# Replacements in a minibinder directed at a DUF234 domain

The target is a DUF234 domain-containing protein from Halobacteriales.

Target sequence: MDGTIEPGLPDHVATTFEDVCVEATWVAIRRGELGPYSKVGRWWYGEDEIDVVGLEPSDDRLLLAECKWTTDPVGLGVAESLREKAGRVRWGPNTREEEFALFSKSGFADGLADELDDSWSLFNLEELDGLLA

Starting binder sequence: RRLSAREIIRKLKEIVESLEKPDPYADEIDEEKEYDSYTFLLGVDDDDVWVVEILLTSDGKYVFSLENNDGEEEAAKLSKEQAEEVIEFLKENR

In silico complex, binder last:
Amino acid sequence: MDGTIEPGLPDHVATTFEDVCVEATWVAIRRGELGPYSKVGRWWYGEDEIDVVGLEPSDDRLLLAECKWTTDPVGLGVAESLREKAGRVRWGPNTREEEFALFSKSGFADGLADELDDSWSLFNLEELDGLLA
Amino acid sequence: RRLSAREIIRKLKEIVESLEKPDPYADEIDEEKEYDSYTFLLGVDDDDVWVVEILLTSDGKYVFSLENNDGEEEAAKLSKEQAEEVIEFLKENR
């Protein structure tokens, strides 16, 4: 067998950190732990970047998520930063429903979930690895 | 240095203008292969958000579309090679 394989579908496009974050988001959506959302992608504007944005236009619902691949547990500062960035995302009507998610490789600061309301979901990427492999 | 979202949208529009438009009856989206499709959201400024999609069609090609929050939309057919180039362009300029 020669070492040349004709390219198939976009599986030959280089995988990025954003691709991993989007895939983790789709896993959470399919588990019913987020959404539903029909589109998942990345949002950026000048100085602001959000790792994942999900859209459900039929329900005017927006997902905003951050994905942290660091060794430090994710704390309230990340959540507060994401909430502030969400206010600058001008998609949908002013009455849109907003959902927030944090994905962390190294977990979350103790008590973080108690400081956030029910619109937030927290996911450990290590618990998702077996499904993303 | 990466391009701004406005510069990215301008370049994407140039690509769309040079290419064949999709046929909604012949170029059906392959909903069974959603992982083979890509979506990007680009905020040009506070009031101008674009949804950019590269969606696999049943014939193994792609529909490339741009739509902003004012309802402006443009679309084109892409070969597989063209789709890969657009995706890499978007990823390199995020």

Every structure here is a prediction, and every statement about binding is inferred from those structures, not measured.

## The second helix and first strand

The status of E84K is that predicted affinity stays about level with the starting design, which remains the baseline. In the binder's second helix, E84 packs against target V13, and lysine keeps that contact while also reaching H12. Elsewhere, binder Y35 and Y38 settle against target R30 and L9. Neither residue at 84 forms a salt bridge, which may explain why reversing the charge matters so little.

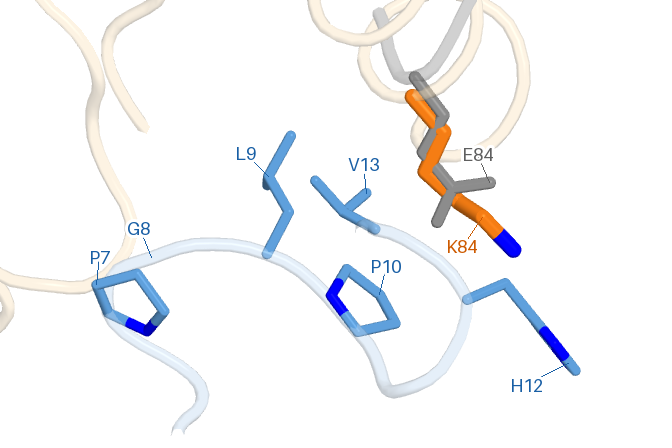
Close-up of E84K with target P7, G8, L9, P10, H12 and V13, showing the old side chain in gray, the new one in orange and target residues in blue. These views use one predicted model apiece and draw its polar contacts as dashes; only those that persist from model to model count as bonds in the text.

The model says L42E greatly weakens the interface, and it is not kept. L42, in the binder's first strand, lies against target W44, whereas the mutant cannot be placed reliably on the target. Leucine offers the indole ring a nonpolar surface, and a carboxylate there would probably lose water without gaining a compensating partner.

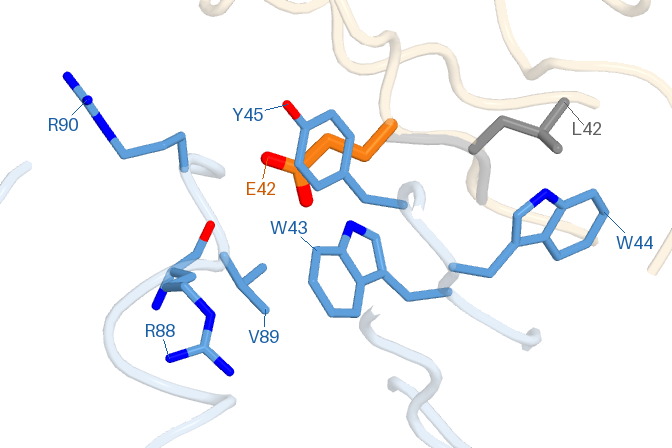
L42E, overlaid on the earlier design's pose, with target W43, W44, Y45, R88, V89 and R90.

The Y62I/R94N mutant, set against the baseline, is predicted to be a much weaker binder and is dropped. Binder Y62, in the third strand, only grazes target L9. The C-terminal R94 packs on target E18, R42 and W44 and forms a salt bridge with E18, despite the like charge of R42 nearby. The mutant has no dependable pose. Losing the long, charged arginine is a plausible cause, but Y62I could also contribute.

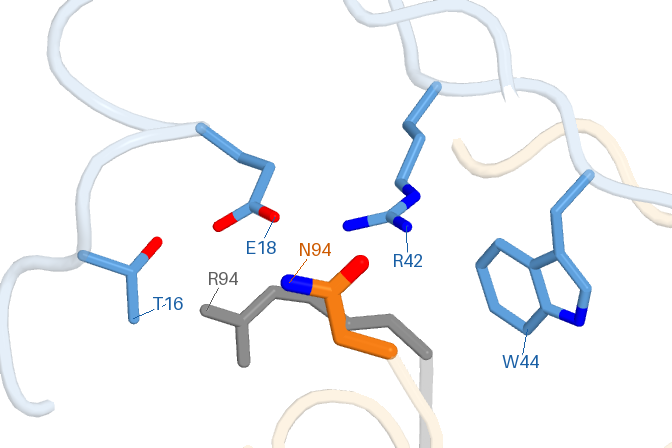
R94N, overlaid on the earlier design's pose, with target T16, E18, R42 and W44.

## Around target W44 and D19

When A5N is introduced, the modelled complex is tighter, and this mutant becomes the baseline. A5, in the binder's first helix, has no consistent contact, while asparagine hydrogen-bonds to target W44, including its backbone. The pose shifts: binder D45 and D46 gain backbone hydrogen bonds to target Y45, and binder V49 packs on W91. An amide can both donate and accept hydrogen bonds, and here it appears to secure the binder along this target strand.

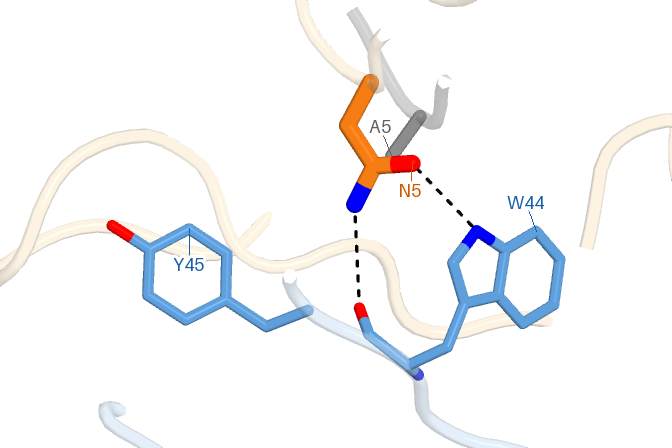
A5N beside target W44 and Y45.

If the binder undergoes L90M, its complex is expected to form less readily, so leucine stays. Both side chains pack on target W44 from the binder's second helix, and the contacts do not explain the decline. The more flexible, unbranched methionine may fit less well.

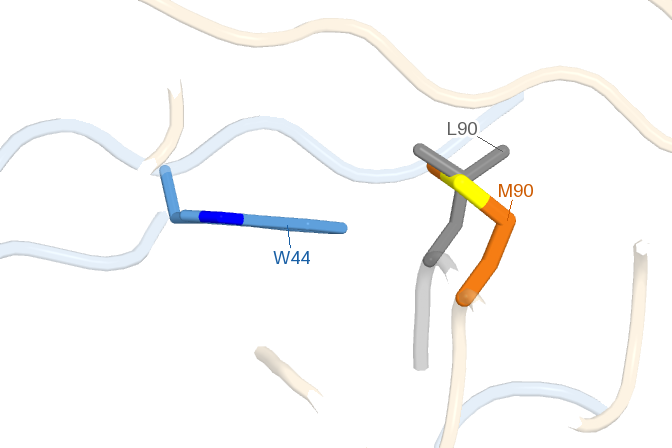
L90M beside target W44.

For Y38N, predicted affinity improves over the baseline, and the replacement is carried forward. Y38, in the binder's first strand, brushes target D19, and asparagine has no steady partner. Binder L90 loses its packing on target W44, and binder R94 loses its packing and salt bridge with E49. These changes offer no clear reason for the gain.

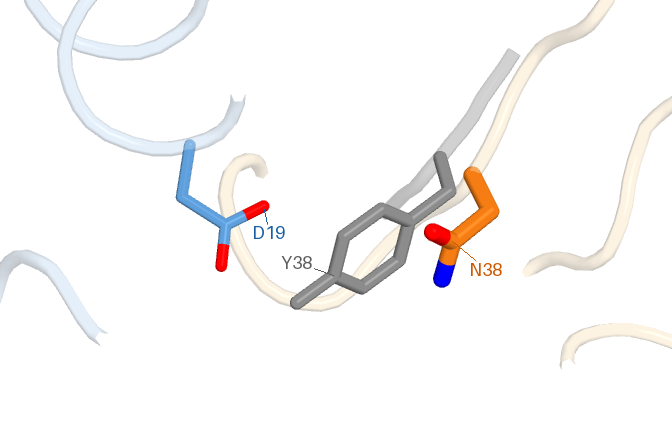
Y38N beside target D19.

The model says L90I leaves the interface about as strong, and the baseline is unchanged. Binder L90 now only skims target W44. Isoleucine packs against it, and binder R94 recovers its salt bridge with target E49, without net benefit. Together with L90M, this suggests that a branched aliphatic side chain suits the position.

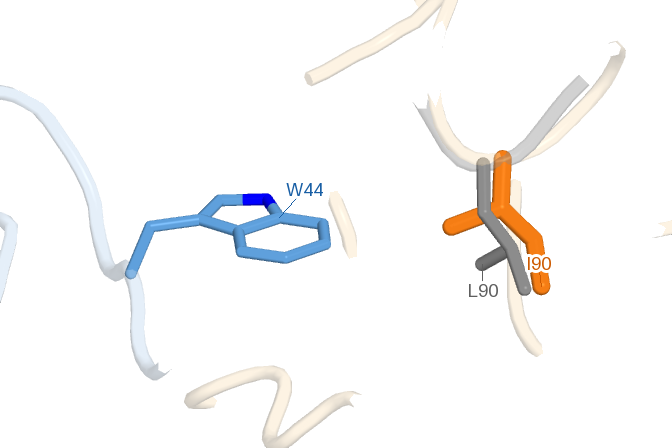
L90I beside target W44.

## The strand pairing and its flanks

The E34T/G43A mutant is predicted to bind much more weakly than the baseline and is discarded. In a binder loop, E34 packs on target W26 and forms a salt bridge with R30, but threonine hardly reaches either. In the first strand, G43 makes a backbone hydrogen bond with target W44, which gives way to alanine packing on Y45. Binder T39, V49 and N69 also lose contacts, although D47 and R94 gain salt bridges. Loss of the R30 pairing and disturbance of the strand are both plausible causes, and this mutant cannot separate them.

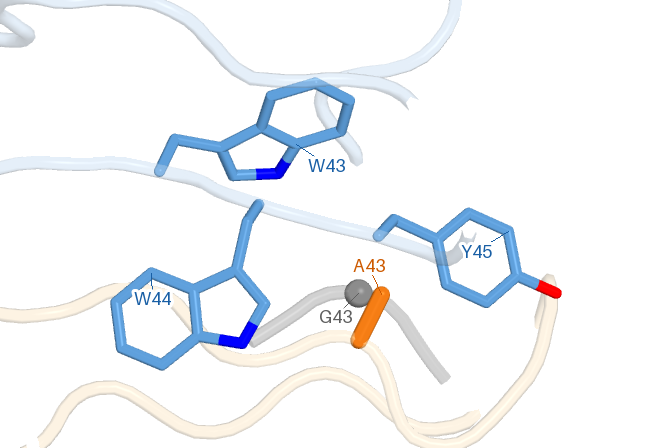
G43A with target W43, W44 and Y45.

When G43N and D47E are introduced together, the computed complex is weaker, and the baseline stands. Binder N43 packs on target W43 and Y45 and hydrogen-bonds to W43 and the R88 backbone, but it lacks glycine's backbone bond with W44. In the following binder loop, D47 lightly touches target R90, whereas glutamate finds no lasting partner. Binder R94 regains target E49. The new contacts may not make up for the lost strand pairing, though either replacement could be responsible.

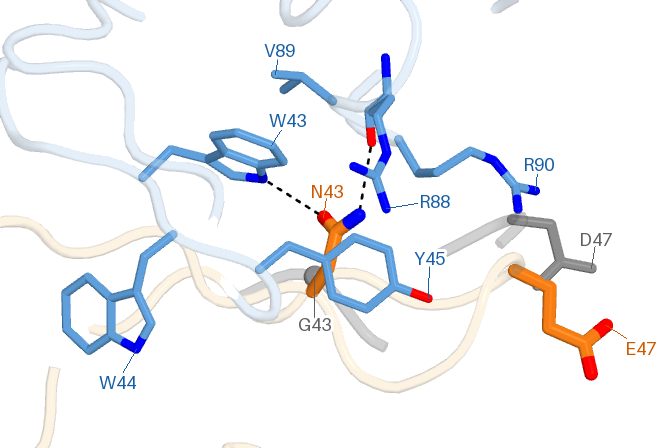
G43N and D47E with target W43, W44, Y45, R88, V89 and R90.

If the binder undergoes L42R, D46H and R94L, its complex is expected to form far less readily, and none of them is retained. In the baseline, binder L42 and R94 both pack on target W44, R94 pairs with E18, and the loop residue D46 hydrogen-bonds to Y45. The model finds no convincing pose for the mutant. The result is consistent with position 42 tolerating charge poorly, but the other replacements confound that reading.

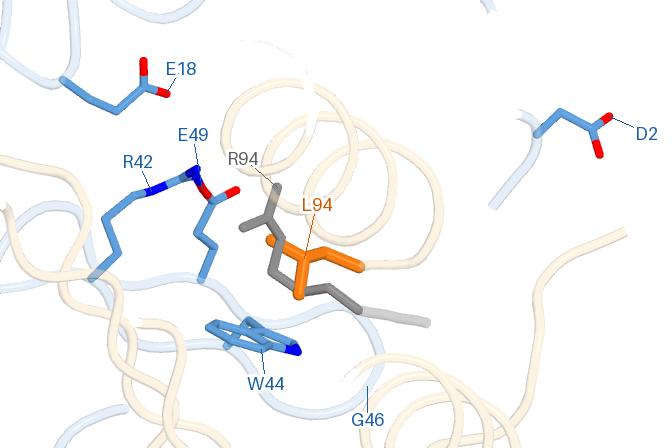
R94L with target D2, E18, R42, W44, G46 and E49.

With V44F, D47W and R94M, predicted affinity falls sharply, and the baseline is kept. Binder V44, in the first strand, and D47 make only glancing contact with target Y45 and R90, respectively. F44 forms a backbone hydrogen bond to Y45, and W47 packs on Y45, R88 and R90. Binder M94 lies against target R42 and W44 but cannot keep the E18 salt bridge. The pose shifts, binder R2 pairs with target E49, and binder D46 and V51 lose hold of Y45 and L55. The added bulk may displace established contacts, with the lost salt bridge a further possible cost.

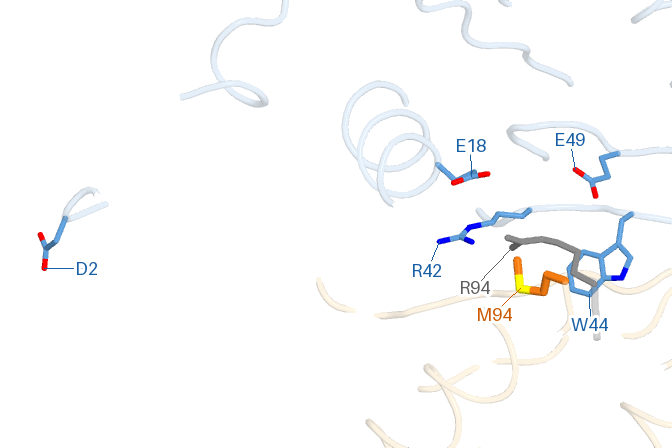
R94M with target D2, E18, R42, W44 and E49.

The model says L41T, D45Q and R94E together severely weaken the interface, so they are set aside. Binder L41 pairs its backbone with target R42 and W44 and packs on R42, W43, V53 and L55, while binder D45 is marginal at Y45. No reliable pose emerges for the mutant. Threonine would cover less of that largely hydrophobic patch, and glutamate at 94 would face target E18 with a like charge, but neither effect is isolated.

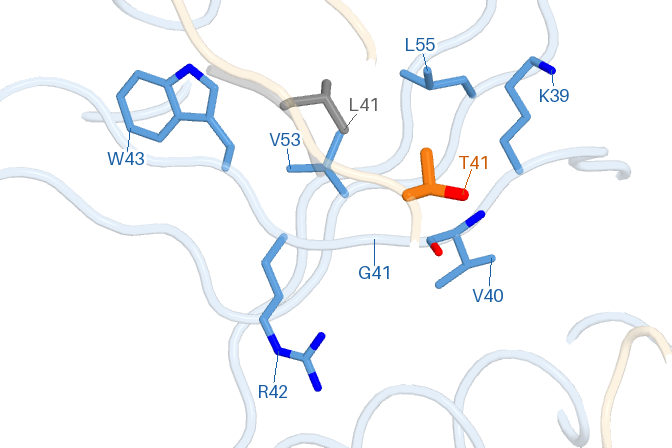
L41T, overlaid on the earlier design's pose, with target K39, V40, G41, R42, W43, V53 and L55.

## The loops and second strand

The E34R/Y35E mutant is predicted to be a stronger binder than the baseline and replaces it. Binder Y35 had packed on target E23. E35 instead packs on W26 and R30 and takes over the R30 salt bridge from position 34. Binder R34 hydrogen-bonds to the backbone of target S38, despite lying near the positive K39, and binder R94 gains packing on R42. The loop seems to benefit from keeping an acid at R30 while adding a backbone contact, although the credit belongs to the pair.

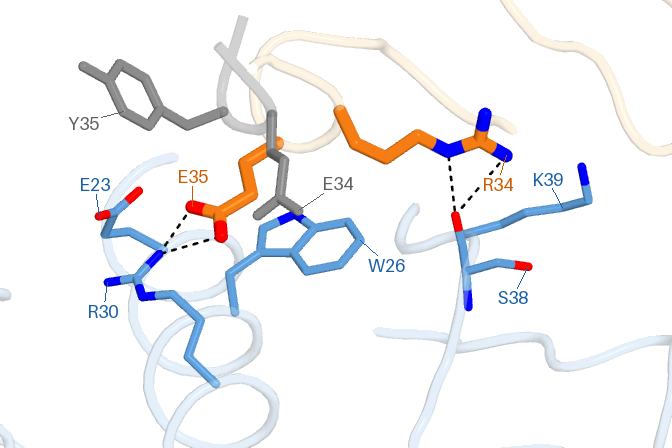
Y35E and E34R with target E23, W26, R30, S38 and K39.

When D36L and D48E are introduced, the modelled complex is essentially no different, and neither is adopted. Binder loop position 36 has no regular contact with either side chain, and position 48, in the second strand, only skirts target R90. Binder R34 gains packing on target W26, while E35 loses packing on R30 and N69 loses hydrogen bonds to the R90 and G92 backbone. Both replaced positions appear peripheral.

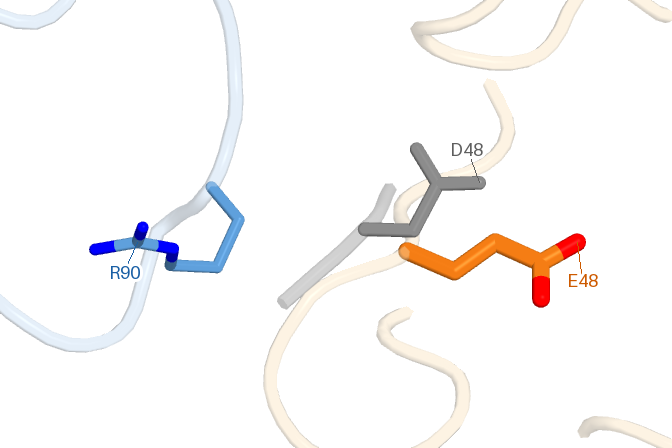
D48E beside target R90.

If the binder undergoes G43N, D48E and V49S, its complex is expected to form more readily, and this mutant becomes the baseline. This time binder N43 preserves the backbone bond with target W44. It also packs on W43, Y45 and R90 and hydrogen-bonds to W43 and the backbone of R88 and R90. In the binder's second strand, V49 had packed on target R90 and W91; serine stays against R90 and hydrogen-bonds to its backbone. Binder E48 remains marginal. Binder L41 exchanges target L55 for W91, and N69 trades its hydrogen bonds for packing on R90. Given the earlier G43N/D47E result, asparagine seems to depend on its neighbours, and the smaller serine may give it room.

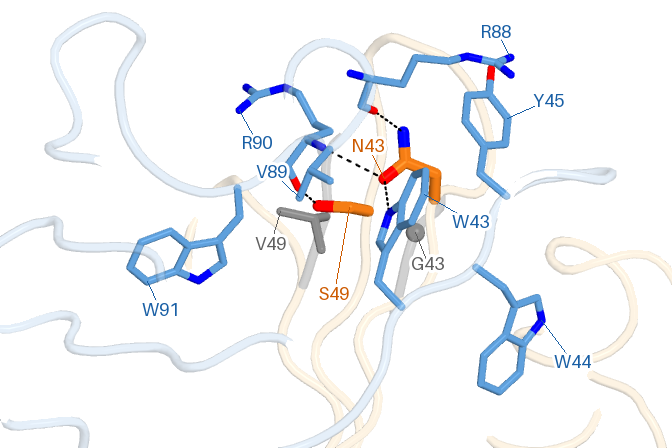
G43N and V49S with target W43, W44, Y45, R88, V89, R90 and W91.

For D45S with E84K, predicted affinity is roughly retained, and the baseline holds. Binder position 45 just touches target Y45 either way, and position 84 now has no persistent contact with either charge. Such slight involvement probably accounts for the tolerance.

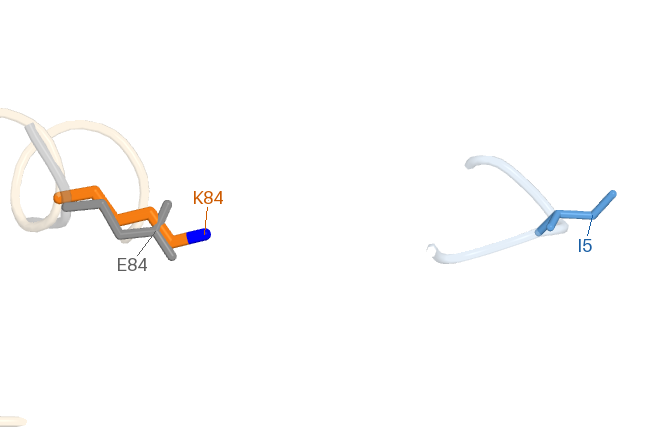
E84K beside target I5.

The model says D45S, E53S and E84K together leave the interface about as strong, and they are not carried forward. Binder positions 45 and 84 behave as before. In the second strand, E53 packs on target K39 and forms a salt bridge with it, which serine replaces with a hydrogen bond. Binder R2 loses its salt bridge with target E47, and binder R34 no longer sits near K39. Since D45S/E84K is itself neutral, the K39 salt bridge appears dispensable here.

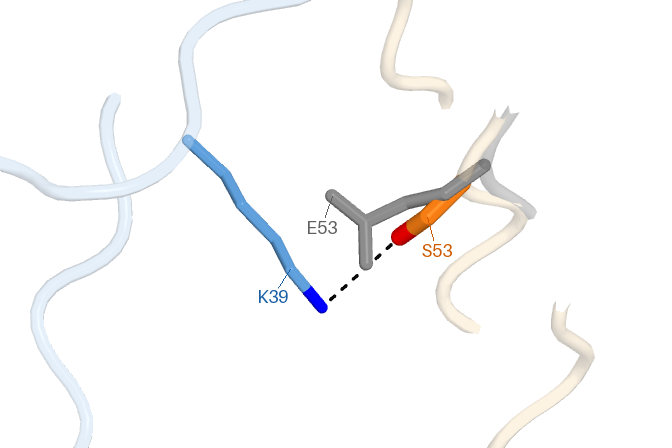
E53S beside target K39.

## The complex and the target's preferences

The best design carries A5N, E34R, Y35E, Y38N, G43N, D48E and V49S. It is predicted to bind far better than the starting design, with a confidently modelled interface.

Final binder sequence: RRLSNREIIRKLKEIVESLEKPDPYADEIDEEKREDSNTFLLNVDDDESWVVEILLTSDGKYVFSLENNDGEEEAAKLSKEQAEEVIEFLKENR

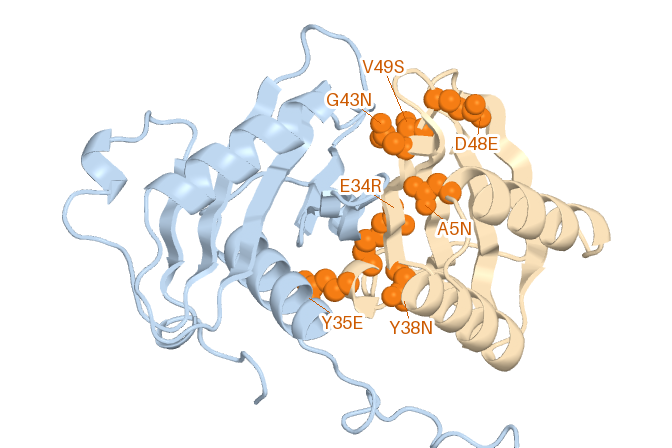
The whole final complex, with the target in pale blue, the binder in pale orange and side chains that differ from the start as orange spheres.

The predictions favor a binder that pairs its first strand, through positions 39, 41 and 43, with the backbone of target R42 and W44. Around W44, they favor leucine at binder position 42, leucine or isoleucine at 90, and a hydrogen-bonding asparagine at 5. The preferred design also keeps hydrophobic L41 against target W43, V53 and W91, and D46 bonded to Y45.

On the flanks, the predictions favor binder N43 together with S49 to engage the backbone of target R88 and R90, and binder R34 with E35 to reach target S38 and R30. Arginine at 94, paired with target E18, appears worth keeping: every mutant lacking it fares far worse, though each carries other replacements. Asparagine is preferred to tyrosine at 38 for unclear reasons, while binder positions 36, 45, 48, 53 and 84 tolerate the changes tried.

The predictions argue against charge at binder position 42 and methionine at 90. Less certainly, they also disfavor bulky aromatics at 44 and 47, threonine at 41, and changes that leave target R30 without an acidic partner or break the backbone pairing with W44.